Q: The target is the ribonuclease VapC from Leptospira: MLIDSDVLIDYLRGYEKAIGWLHSISEPISISGYSYFELVEGCRNTKDLQRLEKFISVFEVLWLEEKEIQHALSILKINKFKNGMGFIDCLIGQTCISYKRRLYTFNLKHYKAFPGIKISKPYEK

The starting nanobody, numbered sequentially along its chain, is: QVQLVESGGGLVQAGGSLRLSCAASGITVDDYDMAWYRQDPGKQRALVARILILGATTYDDSVKGRFTISRDNAKNTVHLQMNSLKPEDTAVYYCNARTPVKGSNYWGQGTQVTVSS

Predicted complex (target, then binder):
Amino acid sequence: MLIDSDVLIDYLRGYEKAIGWLHSISEPISISGYSYFELVEGCRNTKDLQRLEKFISVFEVLWLEEKEIQHALSILKINKFKNGMGFIDCLIGQTCISYKRRLYTFNLKHYKAFPGIKISKPYEK
Amino acid sequence: QVQLVESGGGLVQAGGSLRLSCAASGITVDDYDMAWYRQDPGKQRALVARILILGATTYDDSVKGRFTISRDNAKNTVHLQMNSLKPEDTAVYYCNARTPVKGSNYWGQGTQVTVSS
């Protein structure tokens, strides 16, 4: 299973439903390296970064190879002006396709652009 | 081997204060989501306070503004500062350490807190 940045941010902010959901998972969990980039960019100081590094160490971090990144770019070109897809979401969506993982997210609108992507909401907000 | 040892419980009058301590061995408290739970006779343990691996804290509504969870990494200890205590706060308090995702889940043996009117 692969967890999107928005769910991880909910956990980091102390949202109880996100904490409870993460604590309940019994299978291996992955994140996209591009969610990792996004989380690092959101850090305000070195202390936040050090704490984030500890948190990320409990996940398998998944990266794309060049051809997969190029395919994500082609999806972005097609969809950028249709639904306002950002490049990070595009890379995360491609990660789910390349590794054949179900993505847990609340951002269903953008990821529908990927044929065959499997998406689920982790909990009710 | 992992051990969590609670201390600092006891008898106190309403309006008073206690400071609970949870000394950890076999784990580093900074690597875990740490929590205090309470248990009333015949009931399941209920969350009182949590401090996440990244420092965010959450509290049960009944203790907000009165209780403070904190972490002392140098002593490998988690604390619960309990102020303005009420008779309703009487319970056995347990320290909990849990990995942020599936993994280890450790409990202490508990410490009794008794608040008299």

A: All structures and binding effects here are computational predictions, not experimental measurements.

Q: Hypothetically, would p.Leu52Phe make this binder worse at binding the target or better?

A: Worse, by prediction. Leu52, in the binder's CDR2, rests against target Tyr11 and Ile19. With phenylalanine there is no reliable bound structure, so the larger, rigid ring may not fit between them.

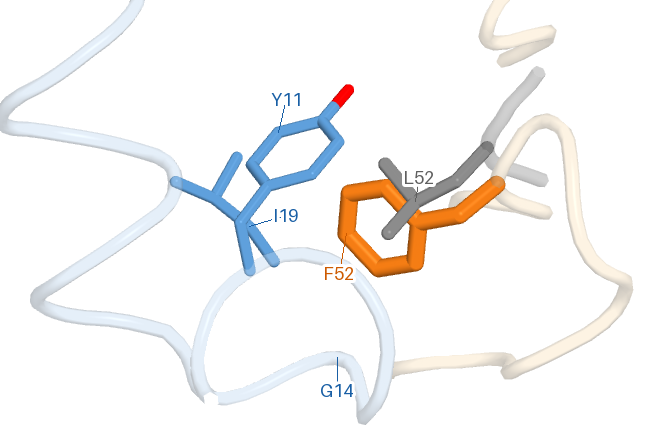
Binder p.Leu52Phe near target Tyr11, Gly14 and Ile19, with the old side chain gray, the new one orange and target residues blue. The close-ups each come from a single predicted structure, whose polar contacts are dashed; only those that persist from model to model count as bonds in the text.

Q: How does p.Ala56Leu + p.Pro100Lys + p.Lys102Thr look for binding?

A: Poor; predicted binding deteriorates. Ala56 in CDR2 grazes target Leu12, Arg13 and Gly14, while in CDR3 Pro100 contacts target Phe55 and Lys102 contacts target Ser26. The new design cannot be placed dependably. A charge beside Phe55 could be costly, but no replacement is isolated.

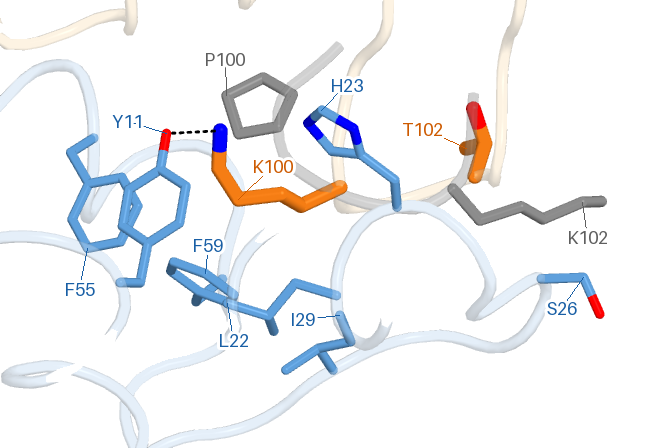
Binder p.Pro100Lys + p.Lys102Thr near target Tyr11, Ser26 and Phe55.

Q: Before I put p.Val101Thr on the order sheet, does it hurt binding to the target?

A: No, it is predicted to be essentially neutral. Threonine keeps this CDR3 valine's contacts with target Ile29, Val58 and Phe59, presumably because their branched shapes match, though binder Ile53 loses touch with target Lys54. The working design keeps valine.

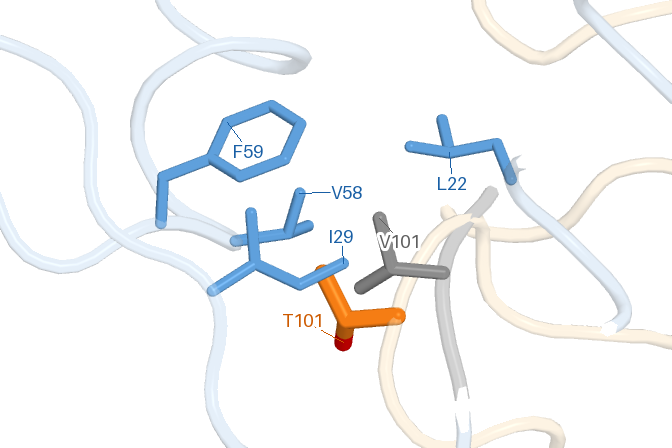
Binder p.Val101Thr near target Ile29, Val58 and Phe59.

Q: Consider p.Ile53Val + p.Pro100Ile + p.Lys102Gly. Does it raise, lower or preserve binding?

A: It raises predicted binding, and this becomes the working design. In CDR2, Val53 keeps isoleucine's contact with target Lys54 but gives up Phe55. Ile100 reaches target Tyr11, Phe55 and Val58, where proline meets only Phe55. Gly102 trades lysine's contact with target Ser26 for a hydrogen bond between its backbone and that of target Ile25. Binder Asp30 also gains a backbone hydrogen bond with target Lys54. Fuller hydrophobic coverage and backbone pairing plausibly help, but the credit cannot be divided.

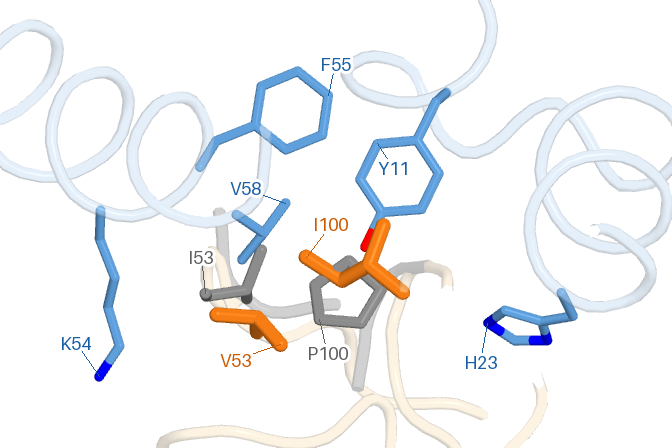
Binder p.Ile53Val + p.Pro100Ile near target Tyr11, Lys54, Phe55 and Val58.

Q: Is the interaction likely to be reinforced by p.Asp31Gly + p.Leu54Lys + p.Thr99Ile?

A: No, it is predicted to be severely undermined. Asp31 in CDR1 forms a salt bridge with target Lys54, Leu54 in CDR2 lies against target Leu12, Arg51 and Phe55, and Thr99 in CDR3 brushes target His23. No credible complex emerges afterward. Removing an acid and adding a lysine near positive target residues may both contribute.

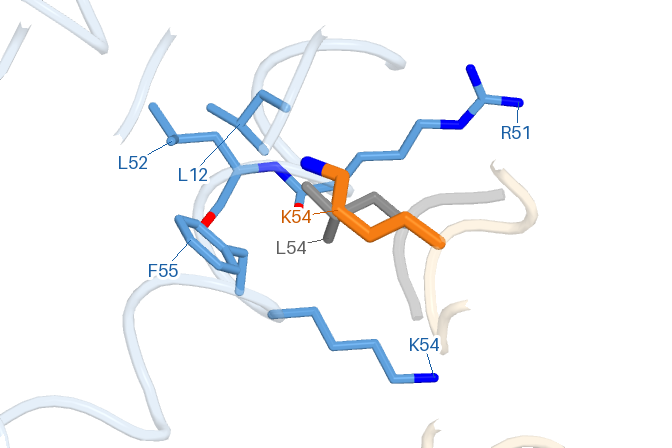
Binder p.Leu54Lys near target Leu12, Arg51 and Phe55.

Q: Would p.Asp33Asn make the binder worse or better?

A: Much worse, in the prediction. Asp33 in CDR1 sits against target Tyr11 and His23 and hydrogen-bonds to both. Asparagine leaves the binding arrangement unresolved. Since the two are nearly the same size, the site probably needs the negative charge or both oxygens as hydrogen-bond acceptors.

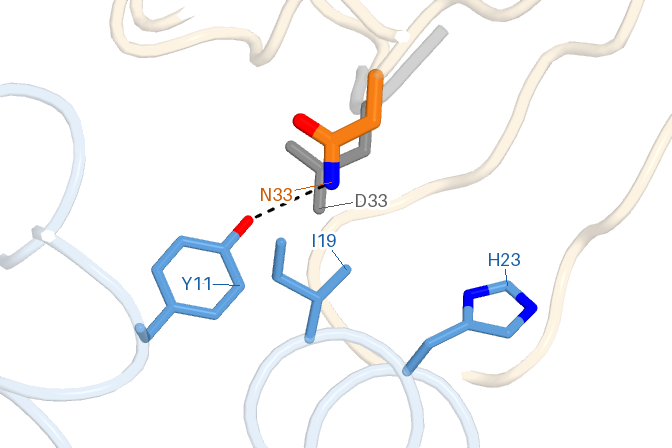
Binder p.Asp33Asn near target Tyr11, Ile19 and His23.

Q: How does p.Arg50Lys look for binding?

A: Very poor; predicted binding drops sharply. Arg50 in CDR2 forms a salt bridge with target Glu16 and leans on Ile19. Lysine keeps the charge yet yields no trustworthy complex, suggesting that arginine's reach and flat, multipronged tip matter too.

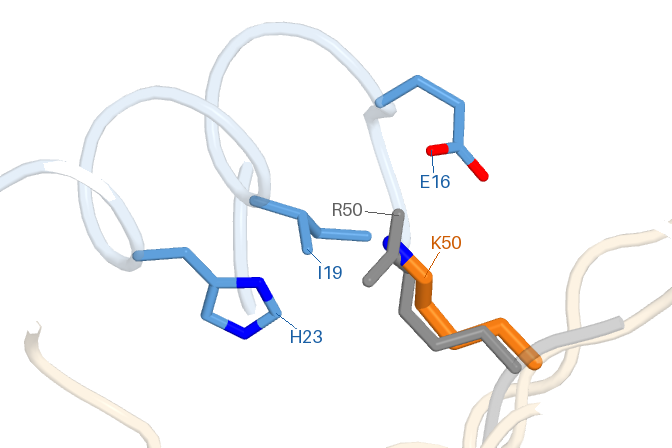
Binder p.Arg50Lys near target Glu16 and Ile19.

Q: Before I order p.Leu54Gly, does it hurt binding?

A: No, it is predicted to help greatly, and it joins the working design. Leucine's contacts with target Leu12, Arg51 and Phe55 give way to a backbone hydrogen bond from Gly54 to target Tyr11. Binder Asp30 loses its backbone hydrogen bond with target Lys54, but nestles against that residue and gains a salt bridge to target Arg51. Binder Arg50 now also presses against target Glu16. Glycine's small size and flexibility may let the loop settle closer, so even a side chain with many contacts can be an obstacle.

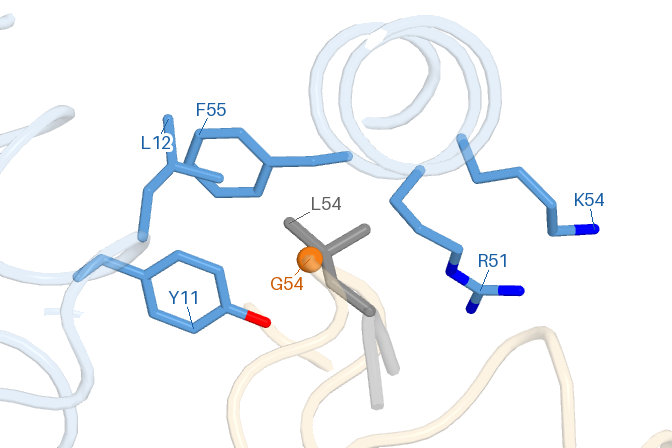
Binder p.Leu54Gly near target Tyr11, Leu12, Arg51 and Phe55.

Q: Consider p.Gly54Met + p.Gly55Gln + p.Gly103Met. Does it raise, lower or preserve binding?

A: It lowers predicted binding substantially. Met54 exchanges glycine's hydrogen bond to target Tyr11 for contacts with target Leu12, Arg51, Leu52 and Phe55. Gln55 in CDR2 lies against target Arg51, which glycine only skims. Met103 in CDR3 meets target Ser26, where glycine brushes His23 and Ile25. Meanwhile, binder Val53 loses backbone hydrogen bonds to target Tyr11 and Arg51, and binder Arg50 fits less snugly against target Glu16. The added bulk may prop CDR2 away, though no single replacement can be blamed.

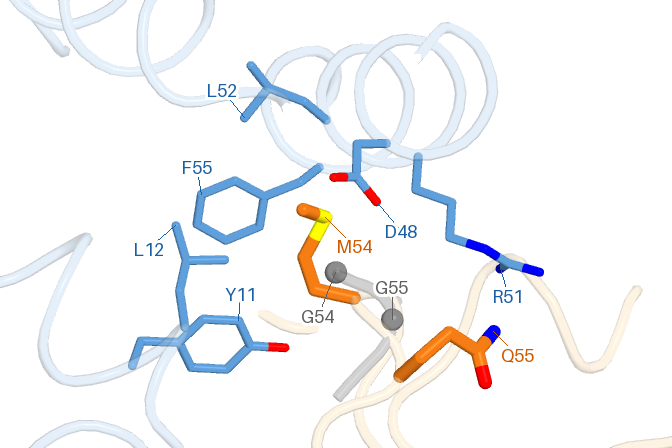
Binder p.Gly54Met + p.Gly55Gln near target Tyr11, Leu12, Arg51 and Phe55.

Q: Is the interaction likely to be reinforced by p.Asp30Arg + p.Gly54Asp + p.Gly55Asp?

A: No, it is expected to be badly undermined. Asp30 in CDR1 pairs with target Arg51 and Lys54, Gly54 bonds to target Tyr11, and Gly55 skims target Arg51. The altered design finds no convincing placement. Arginine would face like charges, and the aspartates, despite their complementary charge, may crowd the loop.

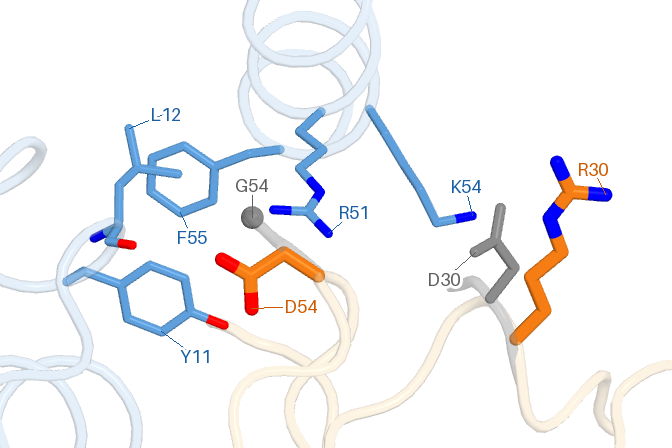
Binder p.Asp30Arg + p.Gly54Asp near target Tyr11, Arg51 and Lys54.

Q: Would p.Arg50Ile + p.Leu52Phe + p.Val101Pro make the binder worse or better?

A: Far worse, as modelled. Arg50 engages target Glu16 and Ile19, Leu52 touches target Tyr11 and Ile19, and Val101 here contacts target Leu22 and Ile29. The new contacts are too uncertain to read. Isoleucine cannot form the salt bridge, phenylalanine is already unfavorable alone, and proline could distort CDR3, so the causes stay entangled.

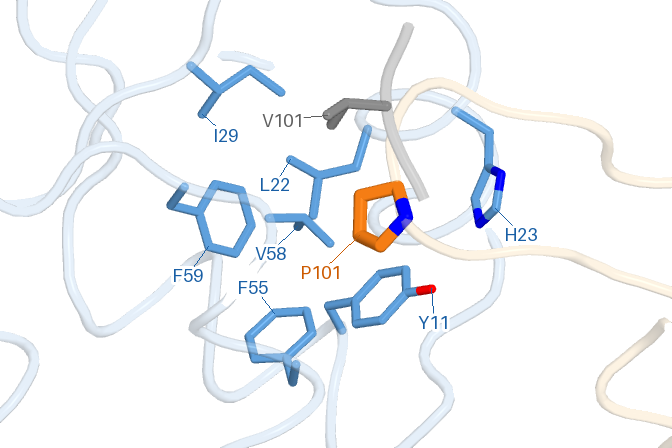
Binder p.Val101Pro near target Leu22, Ile29, Val58 and Phe59.

Q: How does p.Gly54Ser + p.Thr99Asn + p.Gly103Ser look for binding?

A: Very poor; computed binding falls steeply. Ser54 lacks glycine's hydrogen bond to target Tyr11 and only grazes Leu12 and Arg51. Asn99 brushes target His23 just as threonine does, and Ser103 holds no lasting contact. Binder Asp30 loses its salt bridge to target Arg51, binder Val53 its backbone bond to target Tyr11, and binder Arg50 its close fit against target Glu16. This hints that even a small side chain at binder position 54 is too much, although the other replacements may contribute.

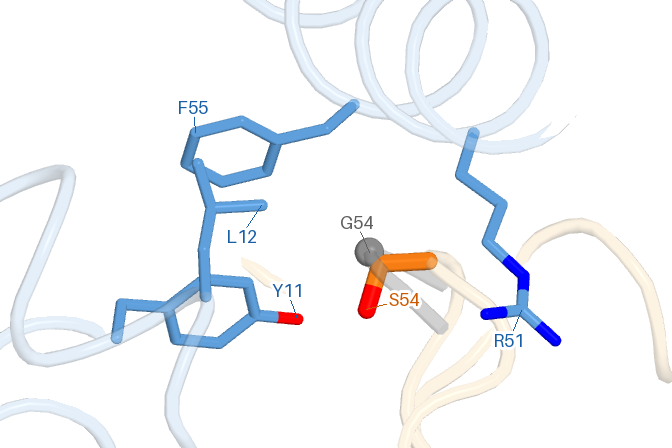
Binder p.Gly54Ser near target Tyr11, Leu12 and Arg51.

Q: Before p.Asp33Gln + p.Leu52Met + p.Val53Met goes on the order sheet, does it hurt binding?

A: Yes, predicted binding suffers heavily. Asp33 bonds to target Tyr11 and His23, Leu52 touches target Tyr11 and Ile19, and Val53 contacts target Lys54 while its backbone bonds to Tyr11 and Arg51. No dependable bound structure remains. Losing the acid, as with asparagine, might suffice, though the longer methionines could also interfere.

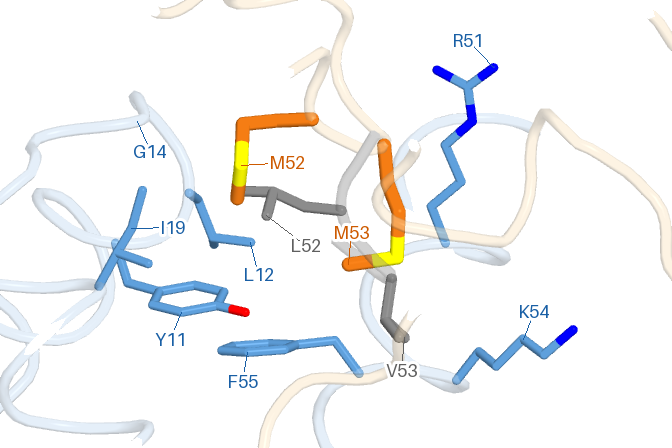
Binder p.Leu52Met + p.Val53Met near target Tyr11, Ile19, Arg51 and Lys54.

Q: Consider p.Leu52Phe alone in the current working design. Does it raise, lower or preserve binding?

A: It lowers predicted binding greatly. Leucine still sits against target Tyr11 and Ile19, and phenylalanine again leaves the placement uncertain. The neighboring replacements apparently make no room for a ring.

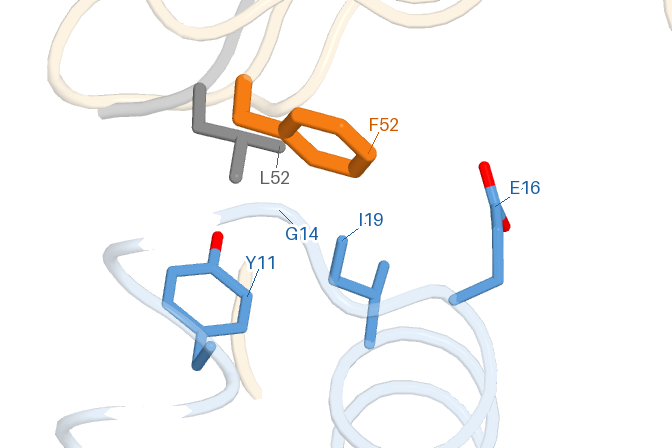
Binder p.Leu52Phe near target Tyr11, Gly14, Glu16 and Ile19.

Q: Is the interaction likely to be reinforced by p.Arg98His?

A: Yes, it is predicted to be reinforced, and the replacement is kept. Arg98 in CDR3 touches target His23 and hydrogen-bonds to its backbone. His98 retains the contact without that bond, and binder Ile100 loses touch with target Leu22. These contacts do not explain the gain.

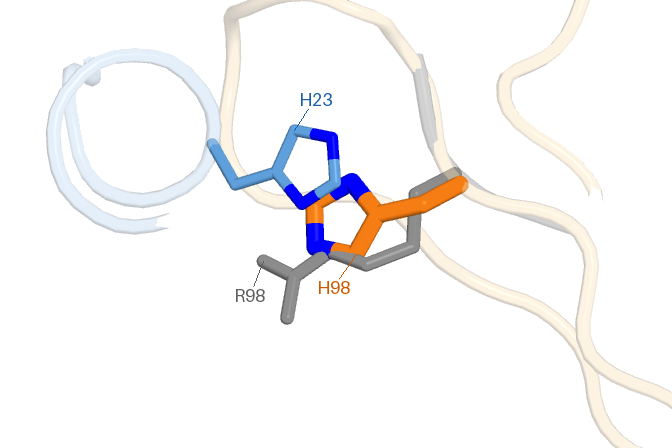
Binder p.Arg98His beside target His23.

Q: Which design is best overall?

A: The one carrying p.Ile53Val + p.Leu54Gly + p.Arg98His + p.Pro100Ile + p.Lys102Gly, which has a confidently modelled interface and far better predicted binding than the start: QVQLVESGGGLVQAGGSLRLSCAASGITVDDYDMAWYRQDPGKQRALVARILVGGATTYDDSVKGRFTISRDNAKNTVHLQMNSLKPEDTAVYYCNAHTIVGGSNYWGQGTQVTVSS

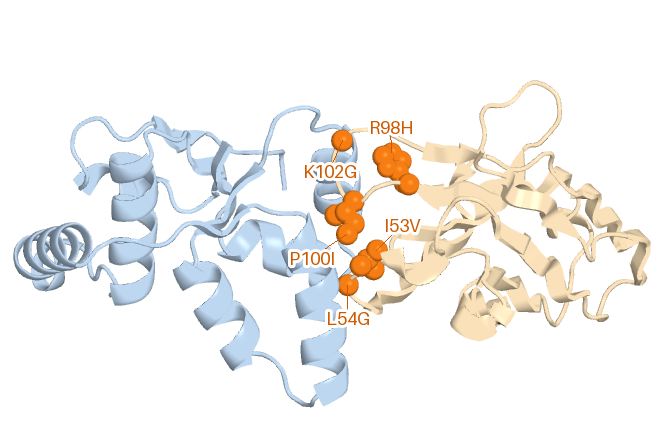
The final complex, with the target pale blue, the binder pale orange and side chains that differ from the start as orange spheres.

Q: What does this target want from a binder?

A: The predictions favor precisely placed charges: binder Asp30 and Asp31 facing the target's Arg51 and Lys54 patch, Asp33 bonding to target Tyr11 and His23, and Arg50 pairing with target Glu16.

In CDR2, they favor Leu52 against target Tyr11 and Ile19, followed by compact Val53 and Gly54, whose backbones bond to the target. In CDR3, they favor His98 beside target His23, Ile100 over target Tyr11, Phe55 and Val58, and valine or threonine at 101 near target Ile29 and Phe59. Gly102 adds backbone pairing with target Ile25, although Val53, Ile100 and Gly102 are supported only as a group.

They disfavor a phenylalanine ring at binder position 52, every side chain tried at 54, and even the conservative swaps of Asp33 to asparagine and Arg50 to lysine.